Mutations in a minibinder designed against a Byssothecium circinans EthD domain-containing protein

A methionine at the very end of the target chain lay beside an aromatic patch in the site studied here. The target was an EthD domain-containing protein from Byssothecium circinans, possibly a single domain of it, and the binder was a helical miniprotein of 69 residues. All structures were computed, so every effect on binding was a prediction rather than a measurement.

Target sequence: MAFNDCDCIREYLARYPSHKVGFVVYRLTYKDDTEWAKFMDHLNAITRKKLERTSDDDLFASIDWSVQDDPSLDGLDTDQVRERFQQWVKDDSAGYDRKAASDVYPRHMACVAVDQSHVDMVLQDISSSDANYRPQAFVQLVSINRREYINDRKRDGYMFPDLRSLFPRIYSLLEAPGWESAYRDCM

Starting binder sequence: MSALLKKVVDQQIIETGSNKSDEEVVAYFRKLLKQDPLLLRHIIERNLFRAGVDEVNEEIIESIVKYLE

Folding the sequences together gives this model.
Amino acid sequence: MAFNDCDCIREYLARYPSHKVGFVVYRLTYKDDTEWAKFMDHLNAITRKKLERTSDDDLFASIDWSVQDDPSLDGLDTDQVRERFQQWVKDDSAGYDRKAASDVYPRHMACVAVDQSHVDMVLQDISSSDANYRPQAFVQLVSINRREYINDRKRDGYMFPDLRSLFPRIYSLLEAPGWESAYRDCM
Amino acid sequence: MSALLKKVVDQQIIETGSNKSDEEVVAYFRKLLKQDPLLLRHIIERNLFRAGVDEVNEEIIESIVKYLE
Repeated sequence: MAFNDCDCIREYLARYPSHKVGFVVYRLTYKDDTEWAKFMDHLNAITRKKLERTSDDDLFASIDWSVQDDPSLDGLDTDQVRERFQQWVKDDSAGYDRKAASDVYPRHMACVAVDQSHVDMVLQDISSSDANYRPQAFVQLVSINRREYINDRKRDGYMFPDLRSLFPRIYSLLEAPGWESAYRDCM
Repeated sequence: MSALLKKVVDQQIIETGSNKSDEEVVAYFRKLLKQDPLLLRHIIERNLFRAGVDEVNEEIIESIVKYLE
């Protein structure tokens, strides 16, 4: 294999060293700040472990989840999150070189939305002592586009990746070959 | 329980690798229906796909969701 997921990310960062990688995360649940902290700790722990397996843990410092943590986000639906994200991307893009605009940048293609059900799944994964238990935690990945093509059909632009696959796997698939491949990885 | 719901439930037990009962899985799906219906629909579609159901479509998914209501 010529490149792995992290090789693609490293090539991007070599071209744009001031850029960050990773997805913007929208916090949609405000039930319990301690539960939220456990979710974020688990996301970071899983991501660090994935990077360590390929000796790419130095890339962890380049990840910025840019967590959107505002009680006004409580319970927003997918379309409302997409609108917030579209504006976030416009604001973030205003500071970039035009050459960067011609490259595929997954951070601007999709964001992560986390509601209480996703947090509950993490709490369950953390608490399980069953040797046969398989982690169940998902998050919602919301496309910047209202519709995306799957099998030549337009579908609503979201998917539910396993937390274990979010970064670097899903992130790099969004760069190449794109949304449909990332969607297939979630099925 | 309908035959399609049974397939979704059986597949979920396989996916979790746990000895949960059918009733426990249905209760979990009902909780998801209230909290995150889009995630529930994803799980239904994925489990039908992985259980070998051909041509999973919106009508099939909606029939399972209605049964859970």

In the starting model, binder helix 3 lay against target F138, Y158, F160 and the terminal M187. The end of helix 1 met target R134 and Q136, and the loop before helix 3 faced target D115, S117 and H118. Each trial was compared with the parent sequence, meaning the best design up to that point. All mutations were in the binder.

1. The helix 3 mutations L38E, H42F and I43L were strongly disfavored by the calculation. In the parent, L38 had rested on target Y158 and F160, H42 on F160, and I43 on F138. The variant could not be placed reliably, so its contacts were unknown. A carboxylate against aromatic rings was a plausible liability, but the mutations were not tested separately.

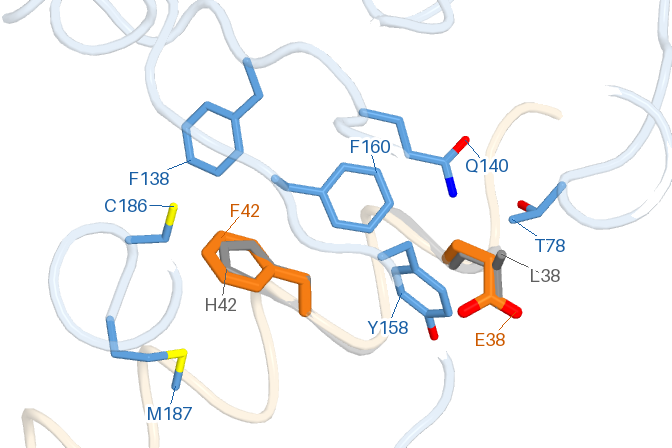
H42F and L38E, overlaid on the parent pose near target F138, Y158 and F160, with old side chains in gray, new ones in orange and target residues in blue. The close-ups each come from a single predicted structure, whose polar contacts are dashed; a bond that most other predictions lack is treated as absent in the text.

2. With I14L, L39E and H42E, predicted affinity decreased sharply. No dependable complex emerged. Binder I14 had formed a backbone hydrogen bond to target R134, L39 had nestled against M121, F138 and F160, and H42 had also covered F160. Burying glutamates on this nonpolar surface would be expected to carry a high desolvation cost.

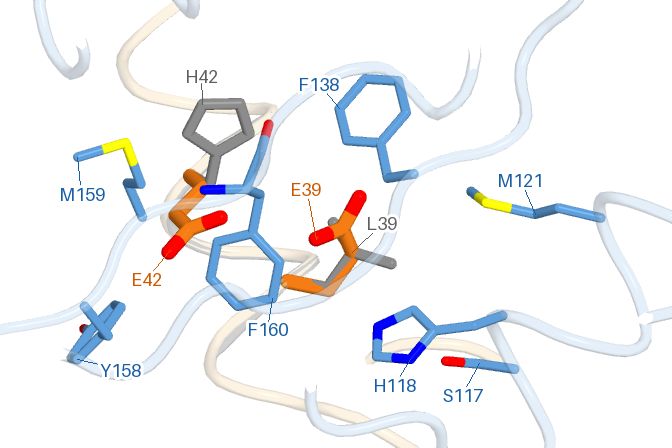
L39E and H42E, overlaid on the parent pose near target M121, F138 and F160.

3. I13R left predicted binding essentially unchanged. Neither isoleucine nor arginine at this helix 1 position made a persistent contact with the target. The backbone hydrogen bond between binder T16 and target R134 disappeared without an evident penalty. The mutation was not retained.

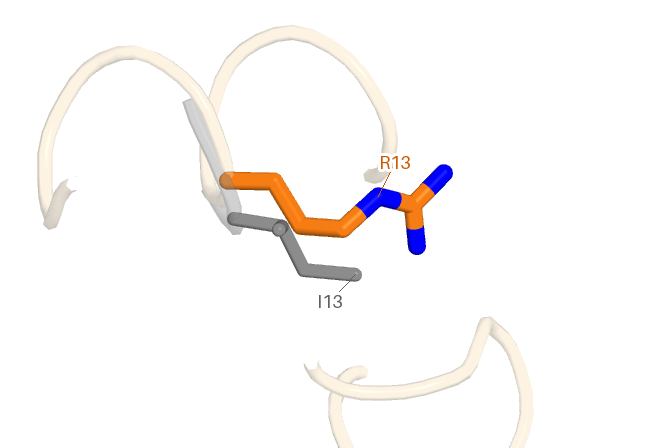
I13R, with no target residue close enough to be drawn.

4. The variant carrying T16V, I43Q and E45D was a poorer predicted binder. In helix 1, V16 preserved the contacts of threonine with target R134 and Q136 and added packing on Y133. In helix 3, Q43 only grazed target M121 and F138, whereas isoleucine had packed against F138, and the shorter D45 lost the salt bridge to R155 and most of its contact with M187. These losses probably outweighed the gains, which included a salt bridge from binder R46 to target D162.

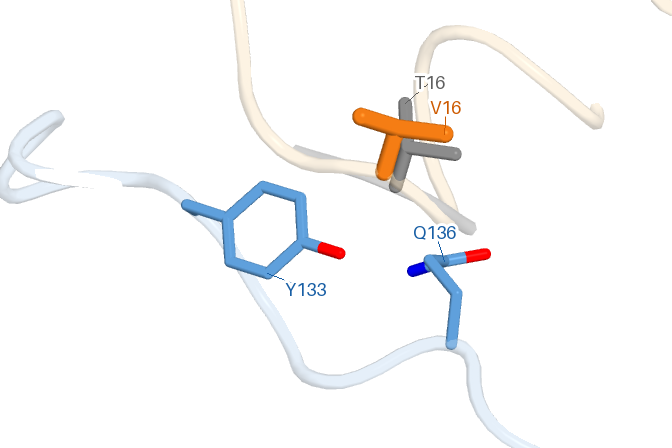
T16V beside target Y133 and Q136.

5. G17A, E45D and R50K together greatly reduced predicted binding. Binder G17, in the loop after helix 1, had brushed target N132, Y133 and R134. E45 had paired with target R155 and leaned on M187, and R50 had hydrogen-bonded to the M187 backbone. Shortening the acid and removing the guanidinium may have loosened this end of helix 3, although the variant had no trustworthy pose in which to check this.

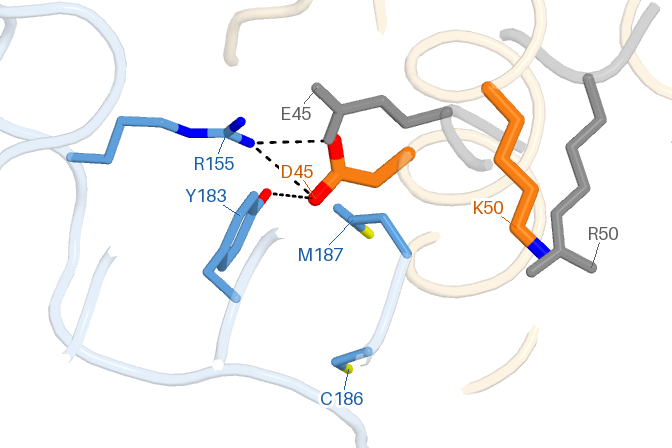
E45D and R50K near target R155, Y183, C186 and M187.

6. Predicted affinity increased with K20F, K31R and F49I. In helix 3, I49 lightly touched target M187, which phenylanine had not steadily contacted. Loop residue 20 lost a marginal contact with target Q124, and residue 31 in helix 2 lost its salt bridge to D120. Elsewhere, binder H42 gained packing on target C186 and M187, S18 gained a hydrogen bond to D130, and L39 came away from M121. A closer fit around the target's terminus may have been responsible, but no single mutation could be credited. This variant became the parent sequence.

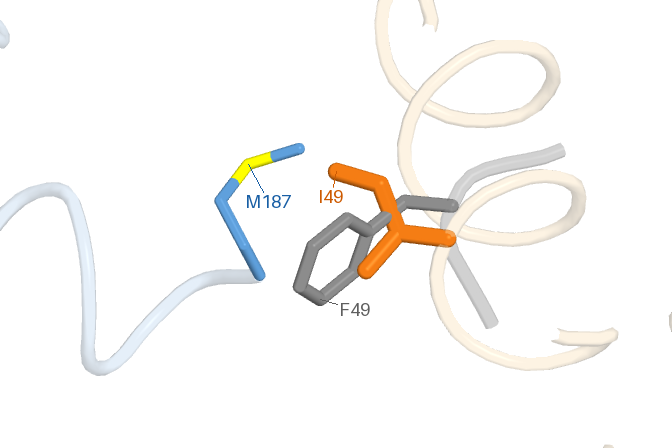
F49I next to target M187.

7. D36N was strongly favored by the calculation. In the loop before helix 3, the aspartate had hydrogen-bonded to target S117 and H118 while sitting close to the like charge of D115. Asparagine kept those bonds and added one to D115. An amide of nearly the same shape thus appeared to turn a repulsion into an attraction. Binder Q35 also began to pack on target S117 and hydrogen-bond to D120, and L39 regained M121. D36N was carried forward.

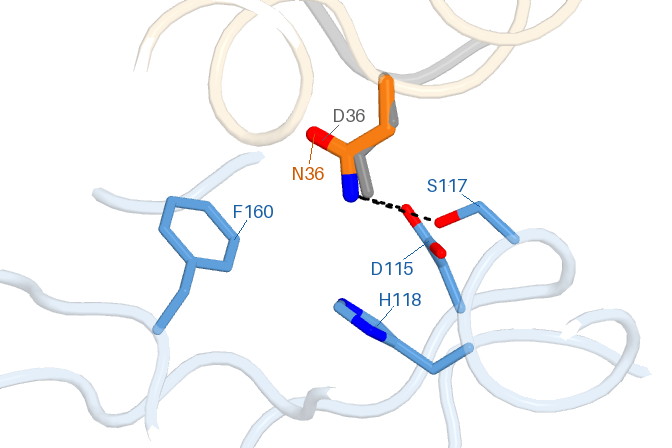
D36N among target D115, S117, H118 and F160.

8. Combining E15A, N36V and R50H gave a much poorer predicted binder. Its position on the target was uncertain. Valine could not reproduce the side-chain hydrogen bonds of N36 to target D115, S117 and H118, and histidine may have been too short to reach the M187 backbone as R50 had. Binder E15 had made a backbone hydrogen bond to target Q136, so the changes touched separate parts of the interface at once.

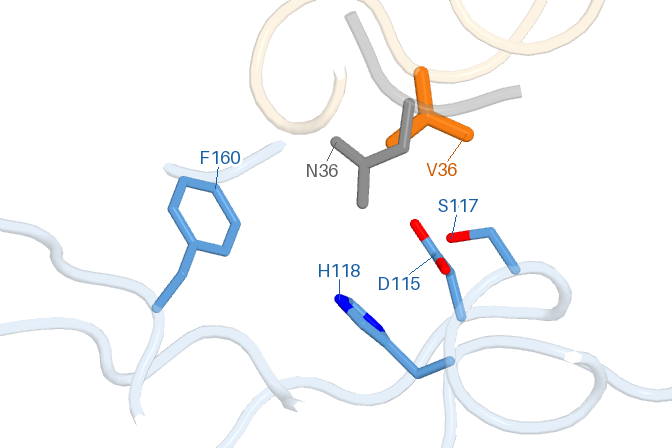
N36V facing target D115, S117 and H118.

9. Predicted binding was improved by I13R, F20K and E62D, the second of which restored the starting lysine. None of these positions, in helix 1, the following loop and helix 4, contacted the target steadily before or after. Binder T16 gained packing on target Y133, L39 exchanged M121 for H118, and H42 gained a hydrogen bond to the F160 backbone. The bonds from binder E15 to target Q136 and from S18 to D130 were lost. The contacts did not explain how the mutations produced the gain. All three entered the parent sequence.

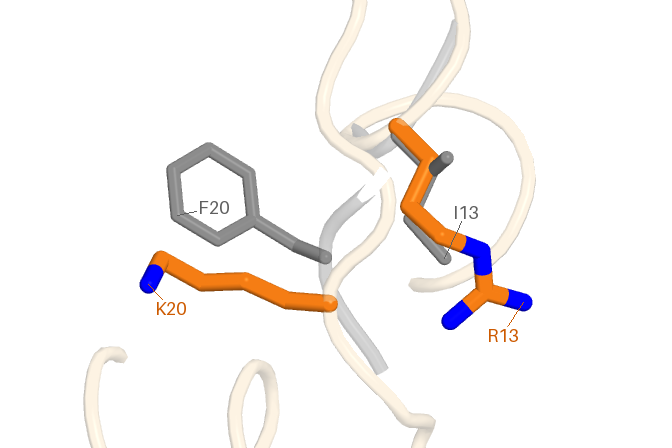
F20K and I13R, with no target residue near enough to be shown.

10. For E15A, N36Q and R50G, the calculation gave a large decrease in affinity. Q36 still hydrogen-bonded to target D115 and S117, as asparagine did in this parent. However, A15 lost a backbone hydrogen bond to target R134, and G50 no longer engaged M187. Binder Q12 lost its bond to target Q136, and T16 lost Y133 and R134. Retaining an amide at position 36 was evidently insufficient when helix 1 and the end of helix 3 both loosened.

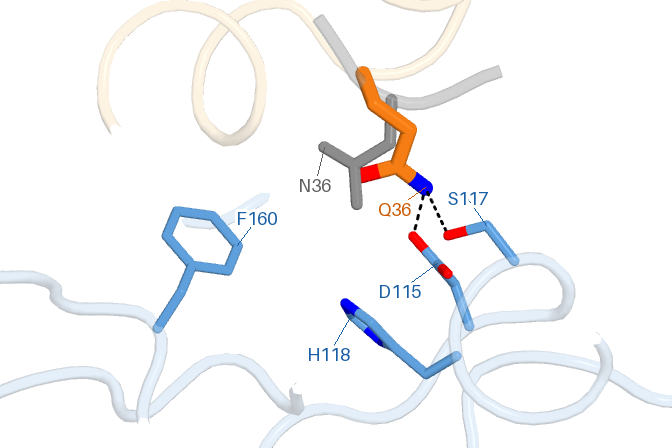
N36Q beside target D115, S117 and H118.

11. I49V made no appreciable difference to predicted affinity. Isoleucine in helix 3 packed against target M187 in this parent, whereas valine, smaller by one carbon, only skimmed it. Binder H42 also lost its contact with M187. This part of the packing therefore seemed to tolerate some loosening, and the parent was kept.

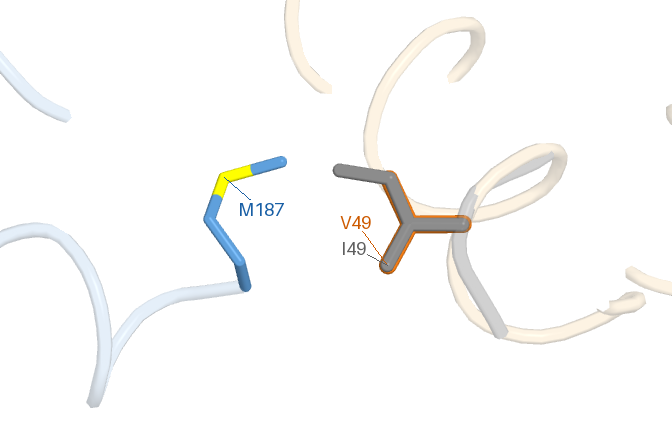
I49V alongside target M187.

12. The calculation disfavored L39M, E45L and R50K, all in helix 3. M39 preserved the packing on target H118, F138 and F160 and extended it to M121. L45 still lay against target M187 but could not replace the salt bridge to R155 or the hydrogen bond to Y183. K50 lost the bond to the M187 backbone, and binder R46 lost its own to the C186 backbone. The extra nonpolar contact apparently did not compensate for these polar losses.

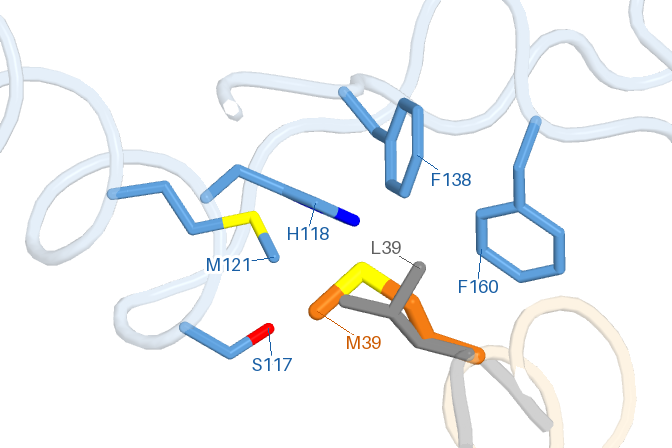
L39M among target H118, M121, F138 and F160.

13. I14M, N36T and I49P lowered predicted affinity substantially. M14 lost the backbone hydrogen bond to target R134. T36 still bonded to target D115 but merely packed against S117. P49 lost contact with target M187 and, lacking an amide hydrogen, may have distorted helix 3. Binder L39 gained target M121, but Q12, T16 and Q35 lost Q136, Y133 and their packing on S117, respectively.

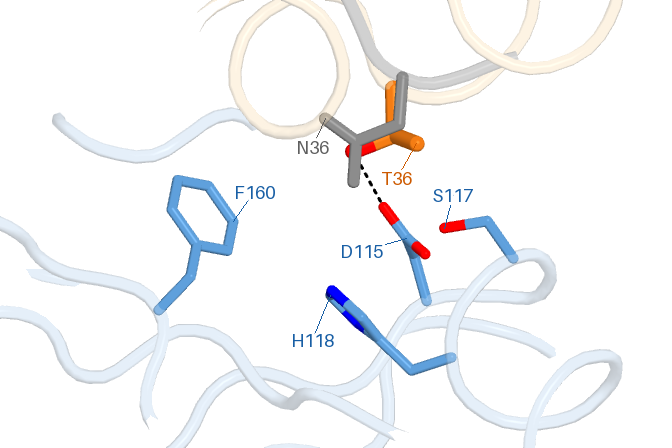
N36T near target D115, S117 and H118.

14. After T16E, H42I and R46I, predicted binding was severely reduced. No reliable arrangement of the chains was found. Binder T16 had packed on target Y133 and Q136, while H42 and R46 had both covered F138 and M187 and hydrogen-bonded to the backbones of F160 and C186, respectively. Isoleucine could supply nonpolar surface but neither side-chain hydrogen bond, which may have contributed.

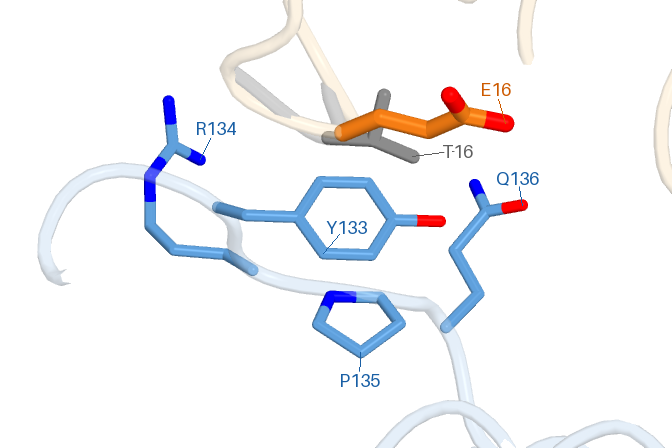
T16E, overlaid on the parent pose near target Y133, R134, P135 and Q136.

15. A variant with S18A, L39F and E45D was markedly disfavored by the calculation. Loop residue A18 lost the contact that serine had made with target Y133. The bulkier F39 stayed on target F138 and F160 but lost H118. Here, unlike in trial 4, D45 preserved the interactions with target R155, Y183 and M187, so the shorter acid was able to reach. The decline more likely involved the other changes, since binder Q12, T16 and Q35 also lost contacts with target Q136, Y133 and S117.

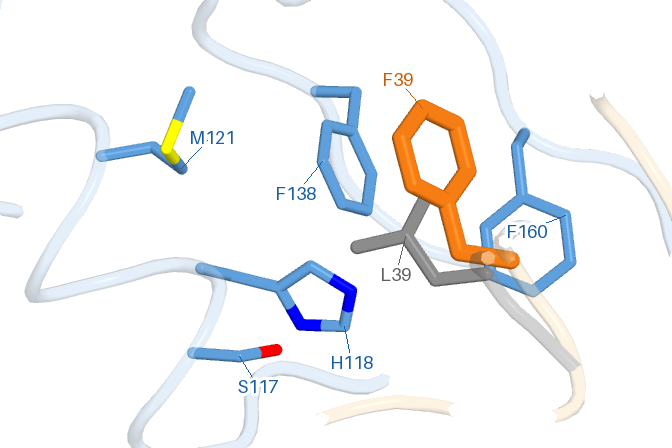
L39F near target H118, M121, F138 and F160.

16. L38F, L39I and R46K yielded a far poorer predicted binder. F38 remained against target Y158 and F160, and I39 added M121 to the contacts of leucine. K46 kept target M187 and formed a salt bridge with D162, but gave up F138 and the C186 backbone bond. In helix 1, binder E15 regained a backbone bond to target Q136, while Q12 lost Q136 and T16 lost Y133 and R134. The reshaped helix 3 may have shifted the binder at the expense of helix 1.

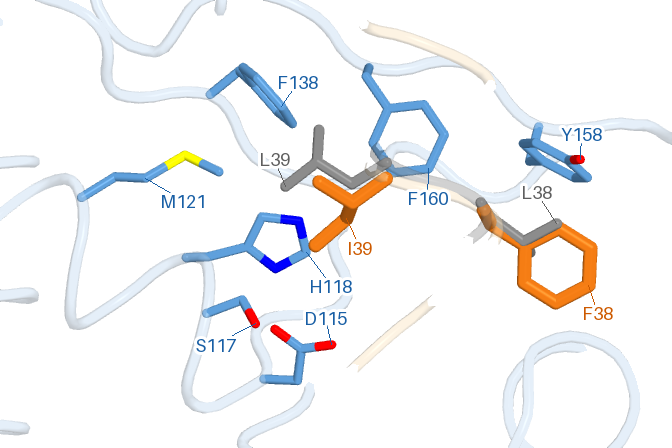
L39I and L38F against target M121, F138, Y158 and F160.

17. Predicted affinity fell steeply with Q35H, L39I and E45P. In helix 2, H35 lost both the packing on target S117 and the hydrogen bond to D120. I39 again added target M121. P45 touched target M187 but forfeited R155 and Y183, and probably strained helix 3. Binder Q12 and T16 lost the same contacts as in trial 16, suggesting a disturbance well beyond the mutated positions.

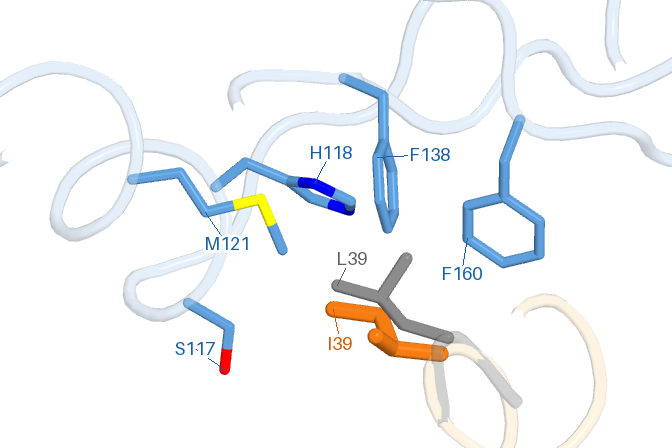
L39I surrounded by target S117, H118, M121, F138 and F160.

18. R46N reduced predicted binding. Arginine in helix 3 had spanned target F138 and M187 and hydrogen-bonded to the C186 backbone, whereas the shorter asparagine kept only M187. Binder H42 and R50 also lost their bonds to the backbones of target F160 and M187. This isolated mutation suggested that the long arginine side chain helped seat its neighbors as well as itself.

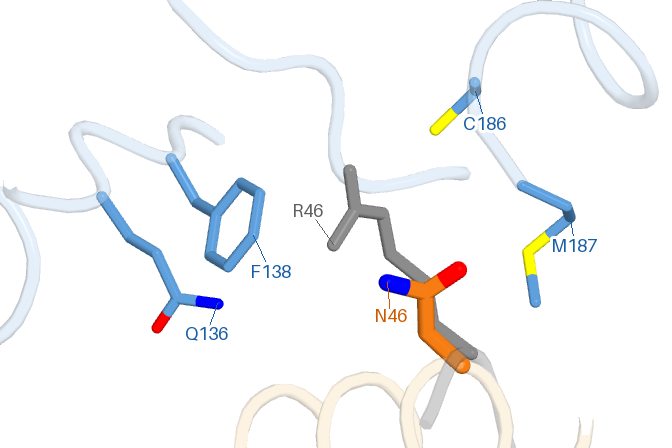
R46N near target Q136, F138, C186 and M187.

The best design was that of trial 9, which differed from the start by I13R, K31R, D36N, F49I and E62D. It was a far better predicted binder than the starting design, and its interface was modeled with confidence.

Final binder sequence: MSALLKKVVDQQRIETGSNKSDEEVVAYFRRLLKQNPLLLRHIIERNLIRAGVDEVNEEIIDSIVKYLE

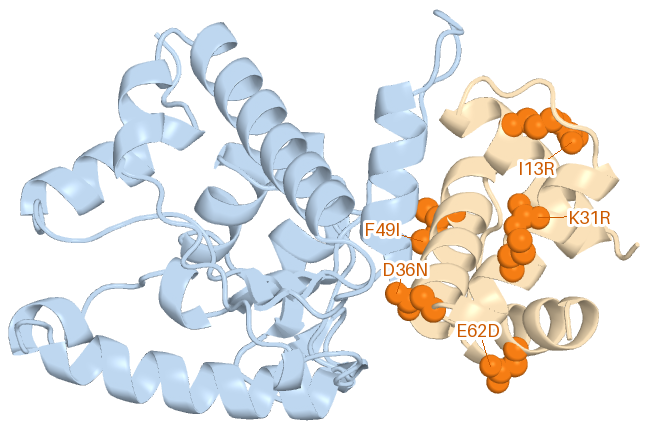
The final complex, with the target in pale blue, the binder in pale orange and side chains that differ from the start as orange spheres.

Overall, the predictions favored a nonpolar center with hydrogen bonds around it. Binder L38, L39 and I43 covered target Y158, F160 and F138, while H42 and R46 combined packing with bonds to the target backbone. The clearest preferences, each supported by a single mutation, were asparagine over aspartate at binder position 36, opposite target D115, and arginine over asparagine at position 46. Position 49 accepted isoleucine or valine beside target M187.

Evidence from combined mutations was less direct. It favored keeping binder Q35 for target S117 and D120, E45 for R155 and Y183, R50 for the M187 backbone, and the segment from Q12 to S18 against Y133, R134 and Q136. It argued against acids on the aromatic patch, proline in helix 3, and trading hydrogen bonds for nonpolar contact alone.